# A nanobody against a DUF3168 protein

The target is a DUF3168 domain-containing protein from Bacteroidaceae, possibly a single domain of it. The site spans several β-strands, their neighbouring loops and a helix near the N-terminus.

Target sequence: MNSTLKVFQFIKETLLGNEAISNKVAQHVFPISVLREVPLPYIIYNPSYTGKDDSKDGIFERSVTIDFYAFSDNMDGAIELISEIEKAFSNIEGTEYFPVSDSETESWSFSEEDKVYGGIITINLKTD

Starting nanobody (VHH): QVQLVESGGGSVQAGGSLRLSCAASGYTDNIFKYAWFRQAPGKGDERVAVIHVDFGFTNYADSVKGRFTISQDNAKNTVYLQMNSLKPEDTALYYCASVVAYEDEIPEWNWGQGTQVTVSS

Predicted starting complex, target first:
Amino acid sequence: MNSTLKVFQFIKETLLGNEAISNKVAQHVFPISVLREVPLPYIIYNPSYTGKDDSKDGIFERSVTIDFYAFSDNMDGAIELISEIEKAFSNIEGTEYFPVSDSETESWSFSEEDKVYGGIITINLKTD
Amino acid sequence: QVQLVESGGGSVQAGGSLRLSCAASGYTDNIFKYAWFRQAPGKGDERVAVIHVDFGFTNYADSVKGRFTISQDNAKNTVYLQMNSLKPEDTALYYCASVVAYEDEIPEWNWGQGTQVTVSS
Repeated sequence: MNSTLKVFQFIKETLLGNEAISNKVAQHVFPISVLREVPLPYIIYNPSYTGKDDSKDGIFERSVTIDFYAFSDNMDGAIELISEIEKAFSNIEGTEYFPVSDSETESWSFSEEDKVYGGIITINLKTD
Repeated sequence: QVQLVESGGGSVQAGGSLRLSCAASGYTDNIFKYAWFRQAPGKGDERVAVIHVDFGFTNYADSVKGRFTISQDNAKNTVYLQMNSLKPEDTALYYCASVVAYEDEIPEWNWGQGTQVTVSS
């Protein structure tokens, strides 16, 4: 299994293995945008490399940025999901991933037309 | 796959404004975020602003909060950086970047060539 598939599995297992998250969203965590209607609340996640790779030859260290989008039918639900995602990815001891202290803070949105509250948190991880 | 072309750079006095543009072409359907980065002489890259295509979430470096605004026009596949209250410290090569979402791969950033911004006192 290549390292890319391991990252996607790690993200999904970390989300669904967290009881506070899975009790709220059940199995509704998706690696890209949802193509069909899914009941609120749900989570979308998108990993990417953090920036340009300027590591030196012979030793390769790359940071992975994960953007988590949490959607809920109320503001408290979106806030709680974002908070639980942050906690889940701060407590990843025993994995090959390490949280970076400069993780970006969340941004919030409300669709008045659709009555959907959205939040994003961006979490940076290093691999060993 | 994605080509990014920046424009709008130039020289301006401190306190002035500039608006940078970045036009995306090629495989643009699944771009999930754009960013503006800058590199000042003798310094590393700084991610200045990010916009997430869906829902329009934005984030800014602390050094530019309240002065810079990132925005997008999806009909034109174009992202903008409005830079107000410019300071000499904002002098840098500014370049646009984008990321395409994949299910089975961690994507690399796609980079533009950059546009120079010079702010004189």

Every structure and outcome here comes from computation, with no affinity measured. Numbering runs sequentially along each chain and follows no antibody scheme. Each mutant is built from and compared with the working design, the best design so far.

## CDR1, CDR2 and CDR3 across the strands

A quick pass on F32I+Y102L predicts weaker binding, so the starting nanobody remains the working design. In CDR1, the new Ile32 rests against target Asn46, as Phe32 does. In CDR3, Tyr102 grazes target Phe8, while Leu102 finds no lasting partner. The pose shifts, bringing binder Phe55 against target Ile44 and Tyr69. An aromatic ring may help seat one of these loops, but the effects of the swaps cannot be separated.

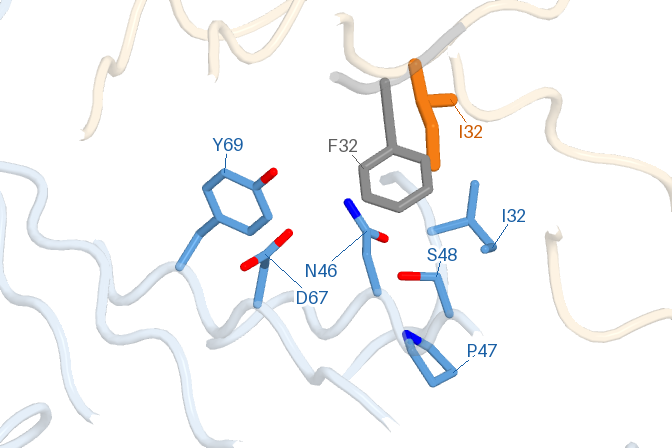
F32I, with the old side chain gray, the new one orange, and target residues including Ile32, Asn46 and Tyr69 blue. Dashes in these pictures mark polar contacts in a single prediction; some don't hold up in repeat predictions, and the text doesn't count them.

For this binder, F57V is predicted to hinder binding severely. Phe57 in CDR2 covers target Tyr69, Ser107 to Ser109, and Gly118 to Ile120. Glycines leave a strand's backbone exposed, making a good bed for a flat ring. Valine is probably too short to cover it, and the mutant cannot be placed reliably on the target.

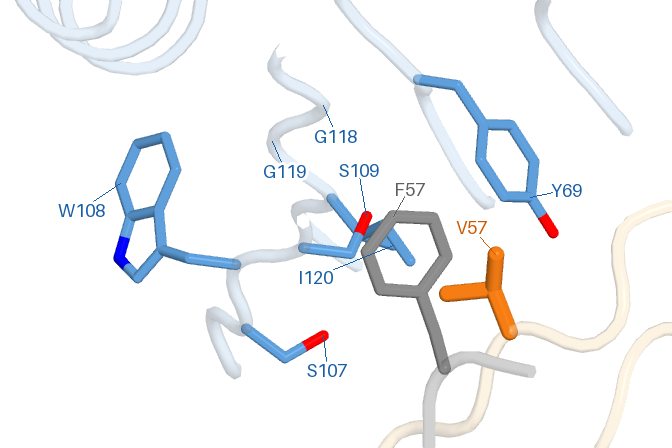
F57V beside target Tyr69, Ser107 to Ser109, and Gly118 to Ile120.

If W109S goes ahead, the working design is expected to be the better binder by far. Trp109 in CDR3 hydrogen-bonds to the backbone of target Tyr49 and lies against target Gly51. With serine, no dependable binding pose emerges, plausibly because this glycine-containing stretch also needs a broad side chain over it.

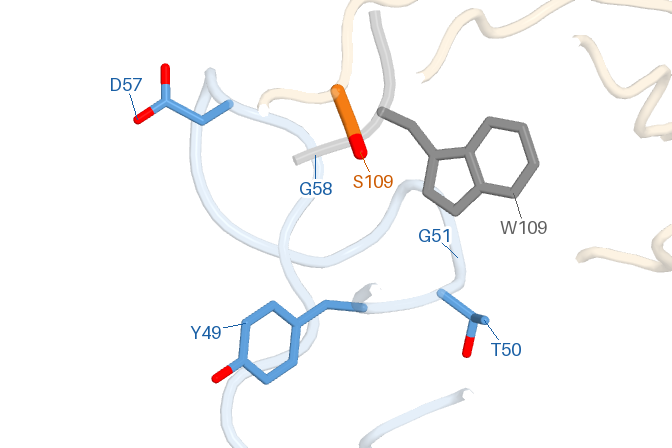
W109S near target Tyr49, Thr50 and Gly51.

## The target's Ile32 to Leu35 loop and Pro47 to Tyr49 strand

On a quick pass, D54Y seems to help modelled binding, and it enters the working design. Asp54 in CDR2 has no consistent target partner, whereas Tyr54 reaches target Ile32 and Leu35. Binder Glu103 also gains contact with target Val34. An uncharged ring probably suits this hydrophobic loop better than a carboxylate, which prefers to stay in water.

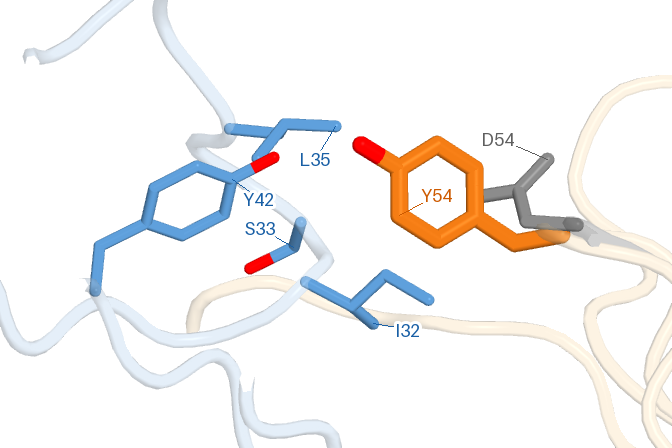
D54Y with target Ile32, Ser33, Leu35 and Tyr42.

For this binder, Y102V+P107G helps predicted binding, and both CDR3 swaps carry forward. Binder Tyr102 brushes target Phe8 and Ser33, and Val102 keeps only the light touch on Ser33. Binder Pro107 leans on target Ser48 and makes a backbone hydrogen bond with target Tyr49. Gly107 extends that backbone pairing to target Pro47. Glycine has the amide hydrogen that proline lacks, and more freedom to align with a strand. This could explain the gain, though neither swap is tested alone.

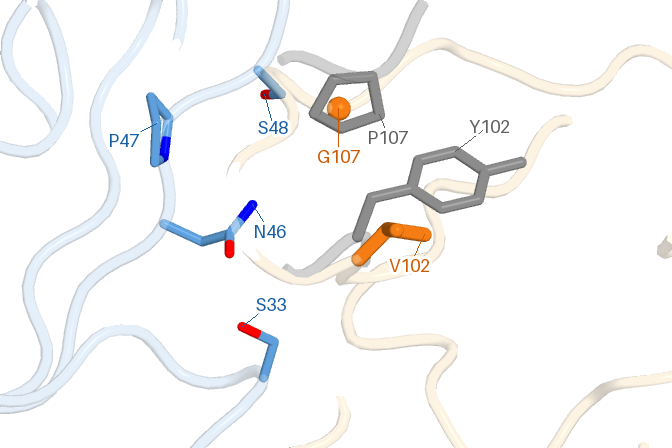
Y102V+P107G with target Ser33, Asn46, Pro47 and Ser48.

If F57N+I106W goes ahead, the working design is predicted to remain much the stronger binder. Here binder Phe57 contacts target Glu106, Ser107 and Ile120; Asn57 keeps Ile120 and hydrogen-bonds to Ser107. In CDR3, Ile106 fits between target Thr4 and Val7 on the helix and Pro47 to Tyr49 on the strand. Trp106 loses Thr4 and reaches target Val64 and Tyr97. The pose moves, breaking the hydrogen bond from binder Lys33 to target Ser48 and parting binder His52 and Glu103 from target Asp67 and Val34, respectively. The lost ring, the added bulk or both may be responsible.

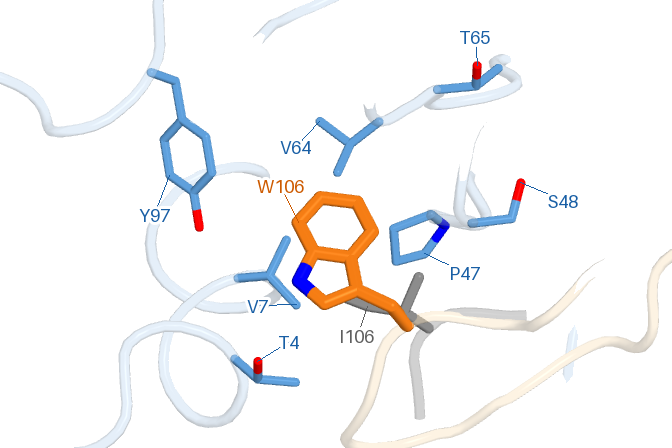
I106W among target Thr4, Val7, Pro47, Ser48, Val64 and Tyr97.

A quick pass on I106L+G107Y+E108I predicts a large loss of binding. The swaps alter binder Ile106 beside the helix, Gly107 along the strand, and Glu108, which lies against target Tyr49 and forms a salt bridge with target Arg62. The mutant has no trustworthy pose. Leucine branches differently, tyrosine may crowd the backbone pairing, and isoleucine cannot form a salt bridge, so any of them could contribute.

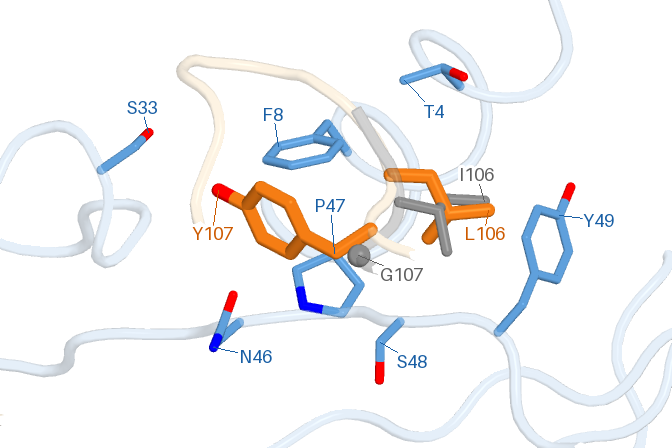
I106L+G107Y near target Thr4, Phe8 and Asn46 to Tyr49.

For this binder, V102Q+D104F is about binding-neutral in the prediction and is not kept. Gln102 skims target Ser33, just as Val102 does. Asp104 in CDR3 touches target Leu5, and Phe104 adds target Phe8. The extra hydrophobic contact with the helix brings this mutant no evident benefit.

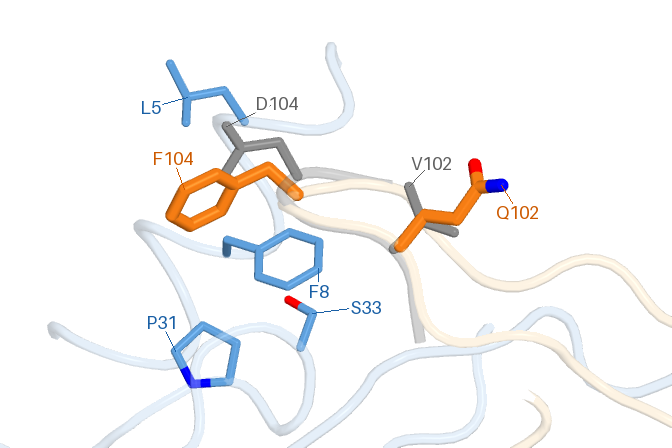
V102Q+D104F with target Leu5, Phe8, Pro31 and Ser33.

## Around target Asn46, Tyr69 and Phe71

If F32Y+V53T+V100E goes ahead, the working design is expected to be outperformed, so all three swaps carry forward. Binder Tyr32 meets target Ile32 and Asn46, as Phe32 does. Positions 53 in CDR2 and 100 in CDR3 make no persistent target contact before or after. Each swap adds polarity, which might favor the loops' bound shape, but the contacts do not explain the gain.

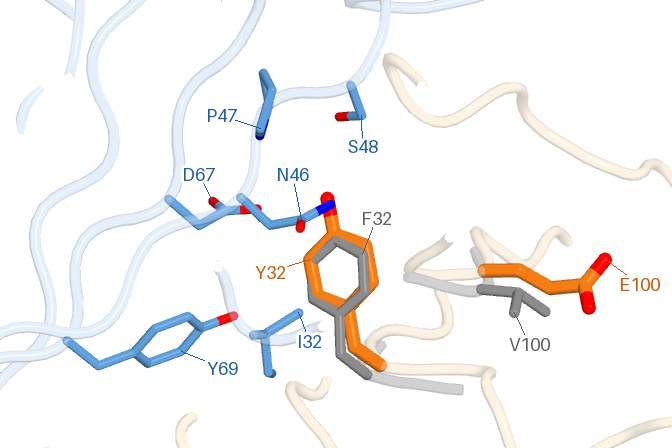
F32Y+V100E with target Ile32, Asn46, Asp67 and Tyr69.

On a quick pass, F55S seems to hurt computed binding badly. Phe55 in CDR2 sits against target Phe71, and the serine mutant has no reliable placement. A small polar side chain presumably cannot replace this contact between aromatic residues, modest though it looks.

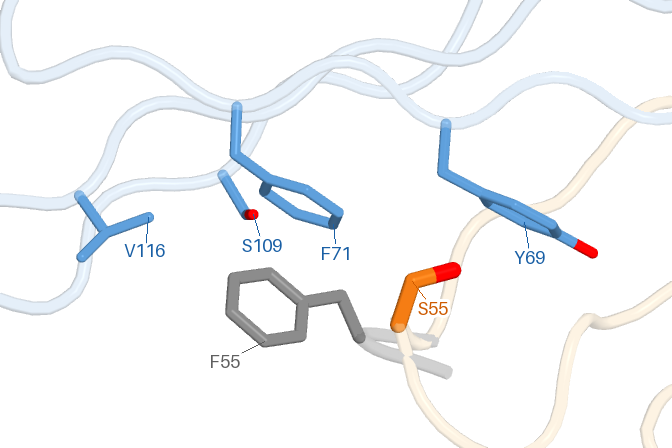
F55S laid onto the working design's pose, beside target Tyr69, Phe71, Ser109 and Val116.

For this binder, H52L+Y54F greatly hinders predicted binding. His52 in CDR2 nestles against target Asp67, Tyr69 and Ile120 and hydrogen-bonds to Tyr69, while binder Tyr54 covers target Ile32 and Leu35. The mutant's pose is unresolved. Phenylalanine keeps the ring at 54, whereas a leucine side chain cannot hydrogen-bond, making H52L the likelier cause, though it is not isolated.

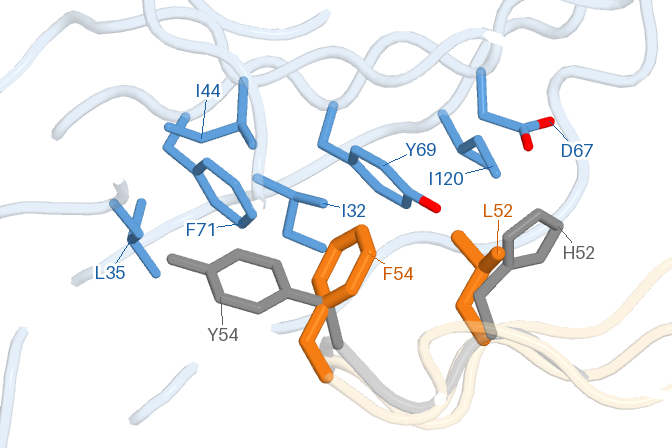
H52L+Y54F laid onto the working design's pose, with target Ile32, Leu35, Asp67, Tyr69 and Ile120.

If Y32F+Y54D+V102Y goes ahead, the working design is predicted to bind far better than the mutant. Binder Tyr32 contacts target Ile32 and Asn46, Tyr54 contacts target Ile32 and Leu35, and Val102 grazes target Ser33. Restoring the starting residues leaves no convincing pose. Losing the hydrophobic contact at 54 may contribute, yet the starting nanobody docks with all three of these residues. Their effect therefore seems to depend on the other swaps now present.

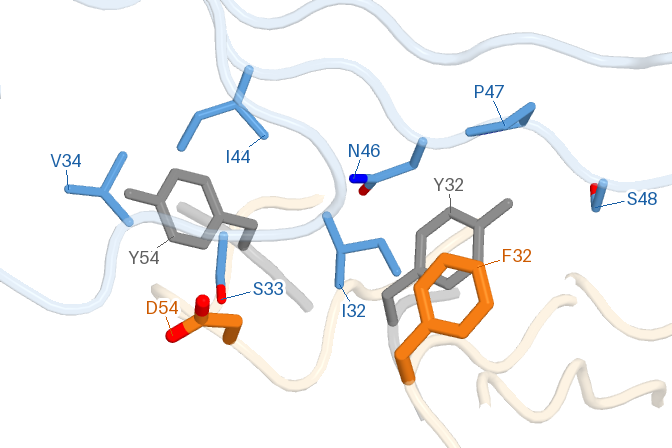
Y32F+Y54D near target Ile32, Ser33, Val34, Ile44 and Asn46.

A quick pass on Y54V predicts about the same binding, and Tyr54 stays. Binder Val54 holds on to target Ile32 but not Leu35, and the salt bridge from binder Glu108 to target Arg62 disappears. Some hydrophobic contact with the loop may be enough at this position, and that salt bridge appears dispensable here.

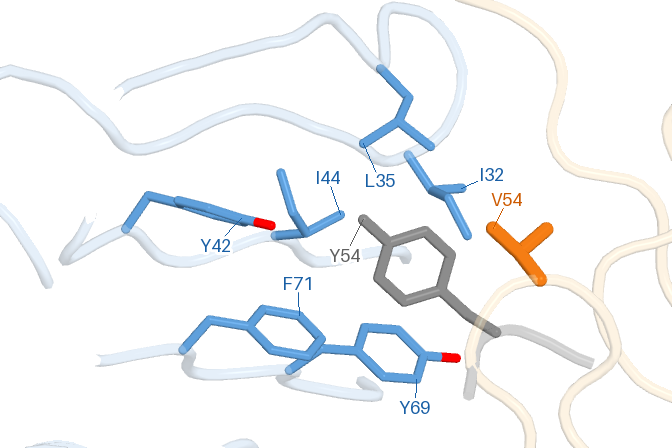
Y54V with target Ile32, Leu35, Tyr42 and Ile44.

## Around target Ser107 and Asp67

For this binder, T58L is modelled as roughly binding-neutral and is left out. Thr58 in CDR2 has a backbone hydrogen bond to target Ser107, which Leu58 only brushes. Meanwhile, binder Phe55 gains contact with target Leu35. The changes may offset each other, or both may matter little.

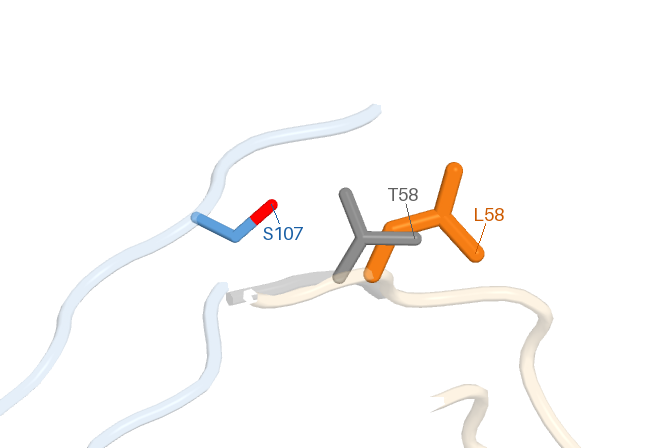
T58L beside target Ser107.

If Y32T+F57E goes ahead, the working design is expected to stay the better binder. Binder Thr32 keeps the tyrosine's contacts with target Ile32 and Asn46 and adds a hydrogen bond to Asn46. Binder Phe57 spreads over target Tyr69, Phe71, Ser107, Trp108 and Gly118 to Ile120, but Glu57 retains only Ile120. Elsewhere, binder Tyr54 and Val99 gain target Ile44 and Ser48, respectively, and binder Ile106 loses target Pro47. A charge replacing the ring on a largely nonpolar patch is the likelier cause, although Y32T may share in the result.

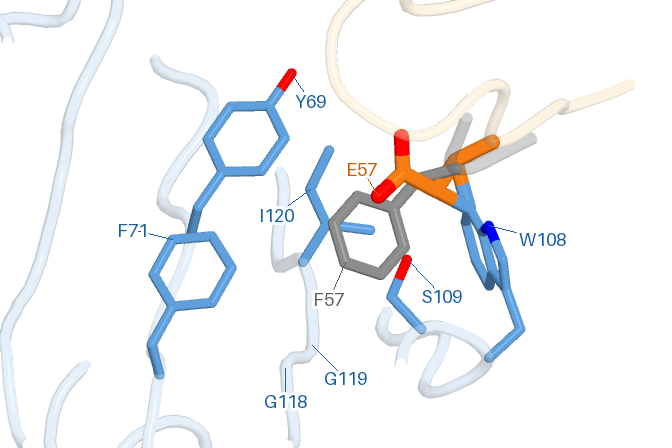
F57E with target Tyr69, Phe71, Trp108 and Gly118 to Ile120.

On a quick pass, K33N seems to hurt predicted binding sharply. Lys33 in CDR1 forms a salt bridge with target Asp67 and a hydrogen bond with target Ser48. The shorter, neutral Asn33 only hydrogen-bonds to Asp67. Binder Asn59 gains packing and a hydrogen bond with target Thr105, but binder Tyr54, Phe57 and Glu103 lose target Ile32, Ser107 and Val34, respectively. Lysine's charge and reach probably help hold the whole nanobody in register.

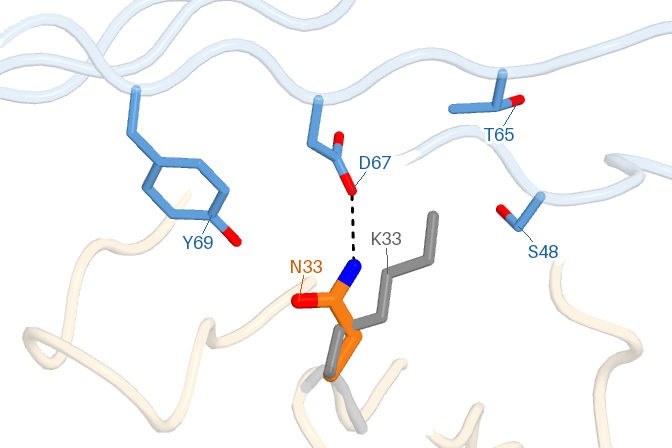
K33N among target Ser48, Thr65, Asp67 and Tyr69.

## The whole interface

The best design carries F32Y+V53T+D54Y+V100E+Y102V+P107G. It is predicted to bind far better than the start, with a confidently modelled interface.

Final sequence: QVQLVESGGGSVQAGGSLRLSCAASGYTDNIYKYAWFRQAPGKGDERVAVIHTYFGFTNYADSVKGRFTISQDNAKNTVYLQMNSLKPEDTALYYCASVEAVEDEIGEWNWGQGTQVTVSS

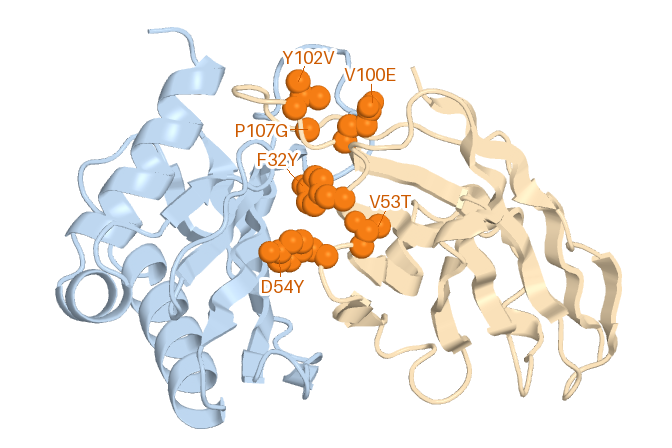
The final complex, with the target pale blue, the binder pale orange and the side chains that differ from the start as orange spheres.

On the target's strands, the predictions favor a charged anchor with rings around it. Binder Lys33 pairs with target Asp67, His52 hydrogen-bonds to target Tyr69, Phe55 meets target Phe71, and Phe57 covers the flat patch at target Gly118 to Ile120. Toward target Ile32, they favor a side chain with hydrophobic surface at binder position 54, where tyrosine and valine perform alike. A ring at binder position 32 is a reasonable choice, though that position never changes alone.

In CDR3, they favor Ile106 between the target's helix and strand, Gly107 pairing with the backbone of target Pro47 and Tyr49, and a large Trp109 beside target Tyr49 and Thr50. Framework Tyr95 and Trp111 extend the interface to target Lys52. The evidence for binder positions 52, 106 and 107 comes only from combined swaps.

The predictions disfavor small or polar replacements for the rings at binder positions 55, 57 and 109, a short neutral residue at 33 and, more tentatively, losing the histidine at 52 or adding bulk at 106 and 107.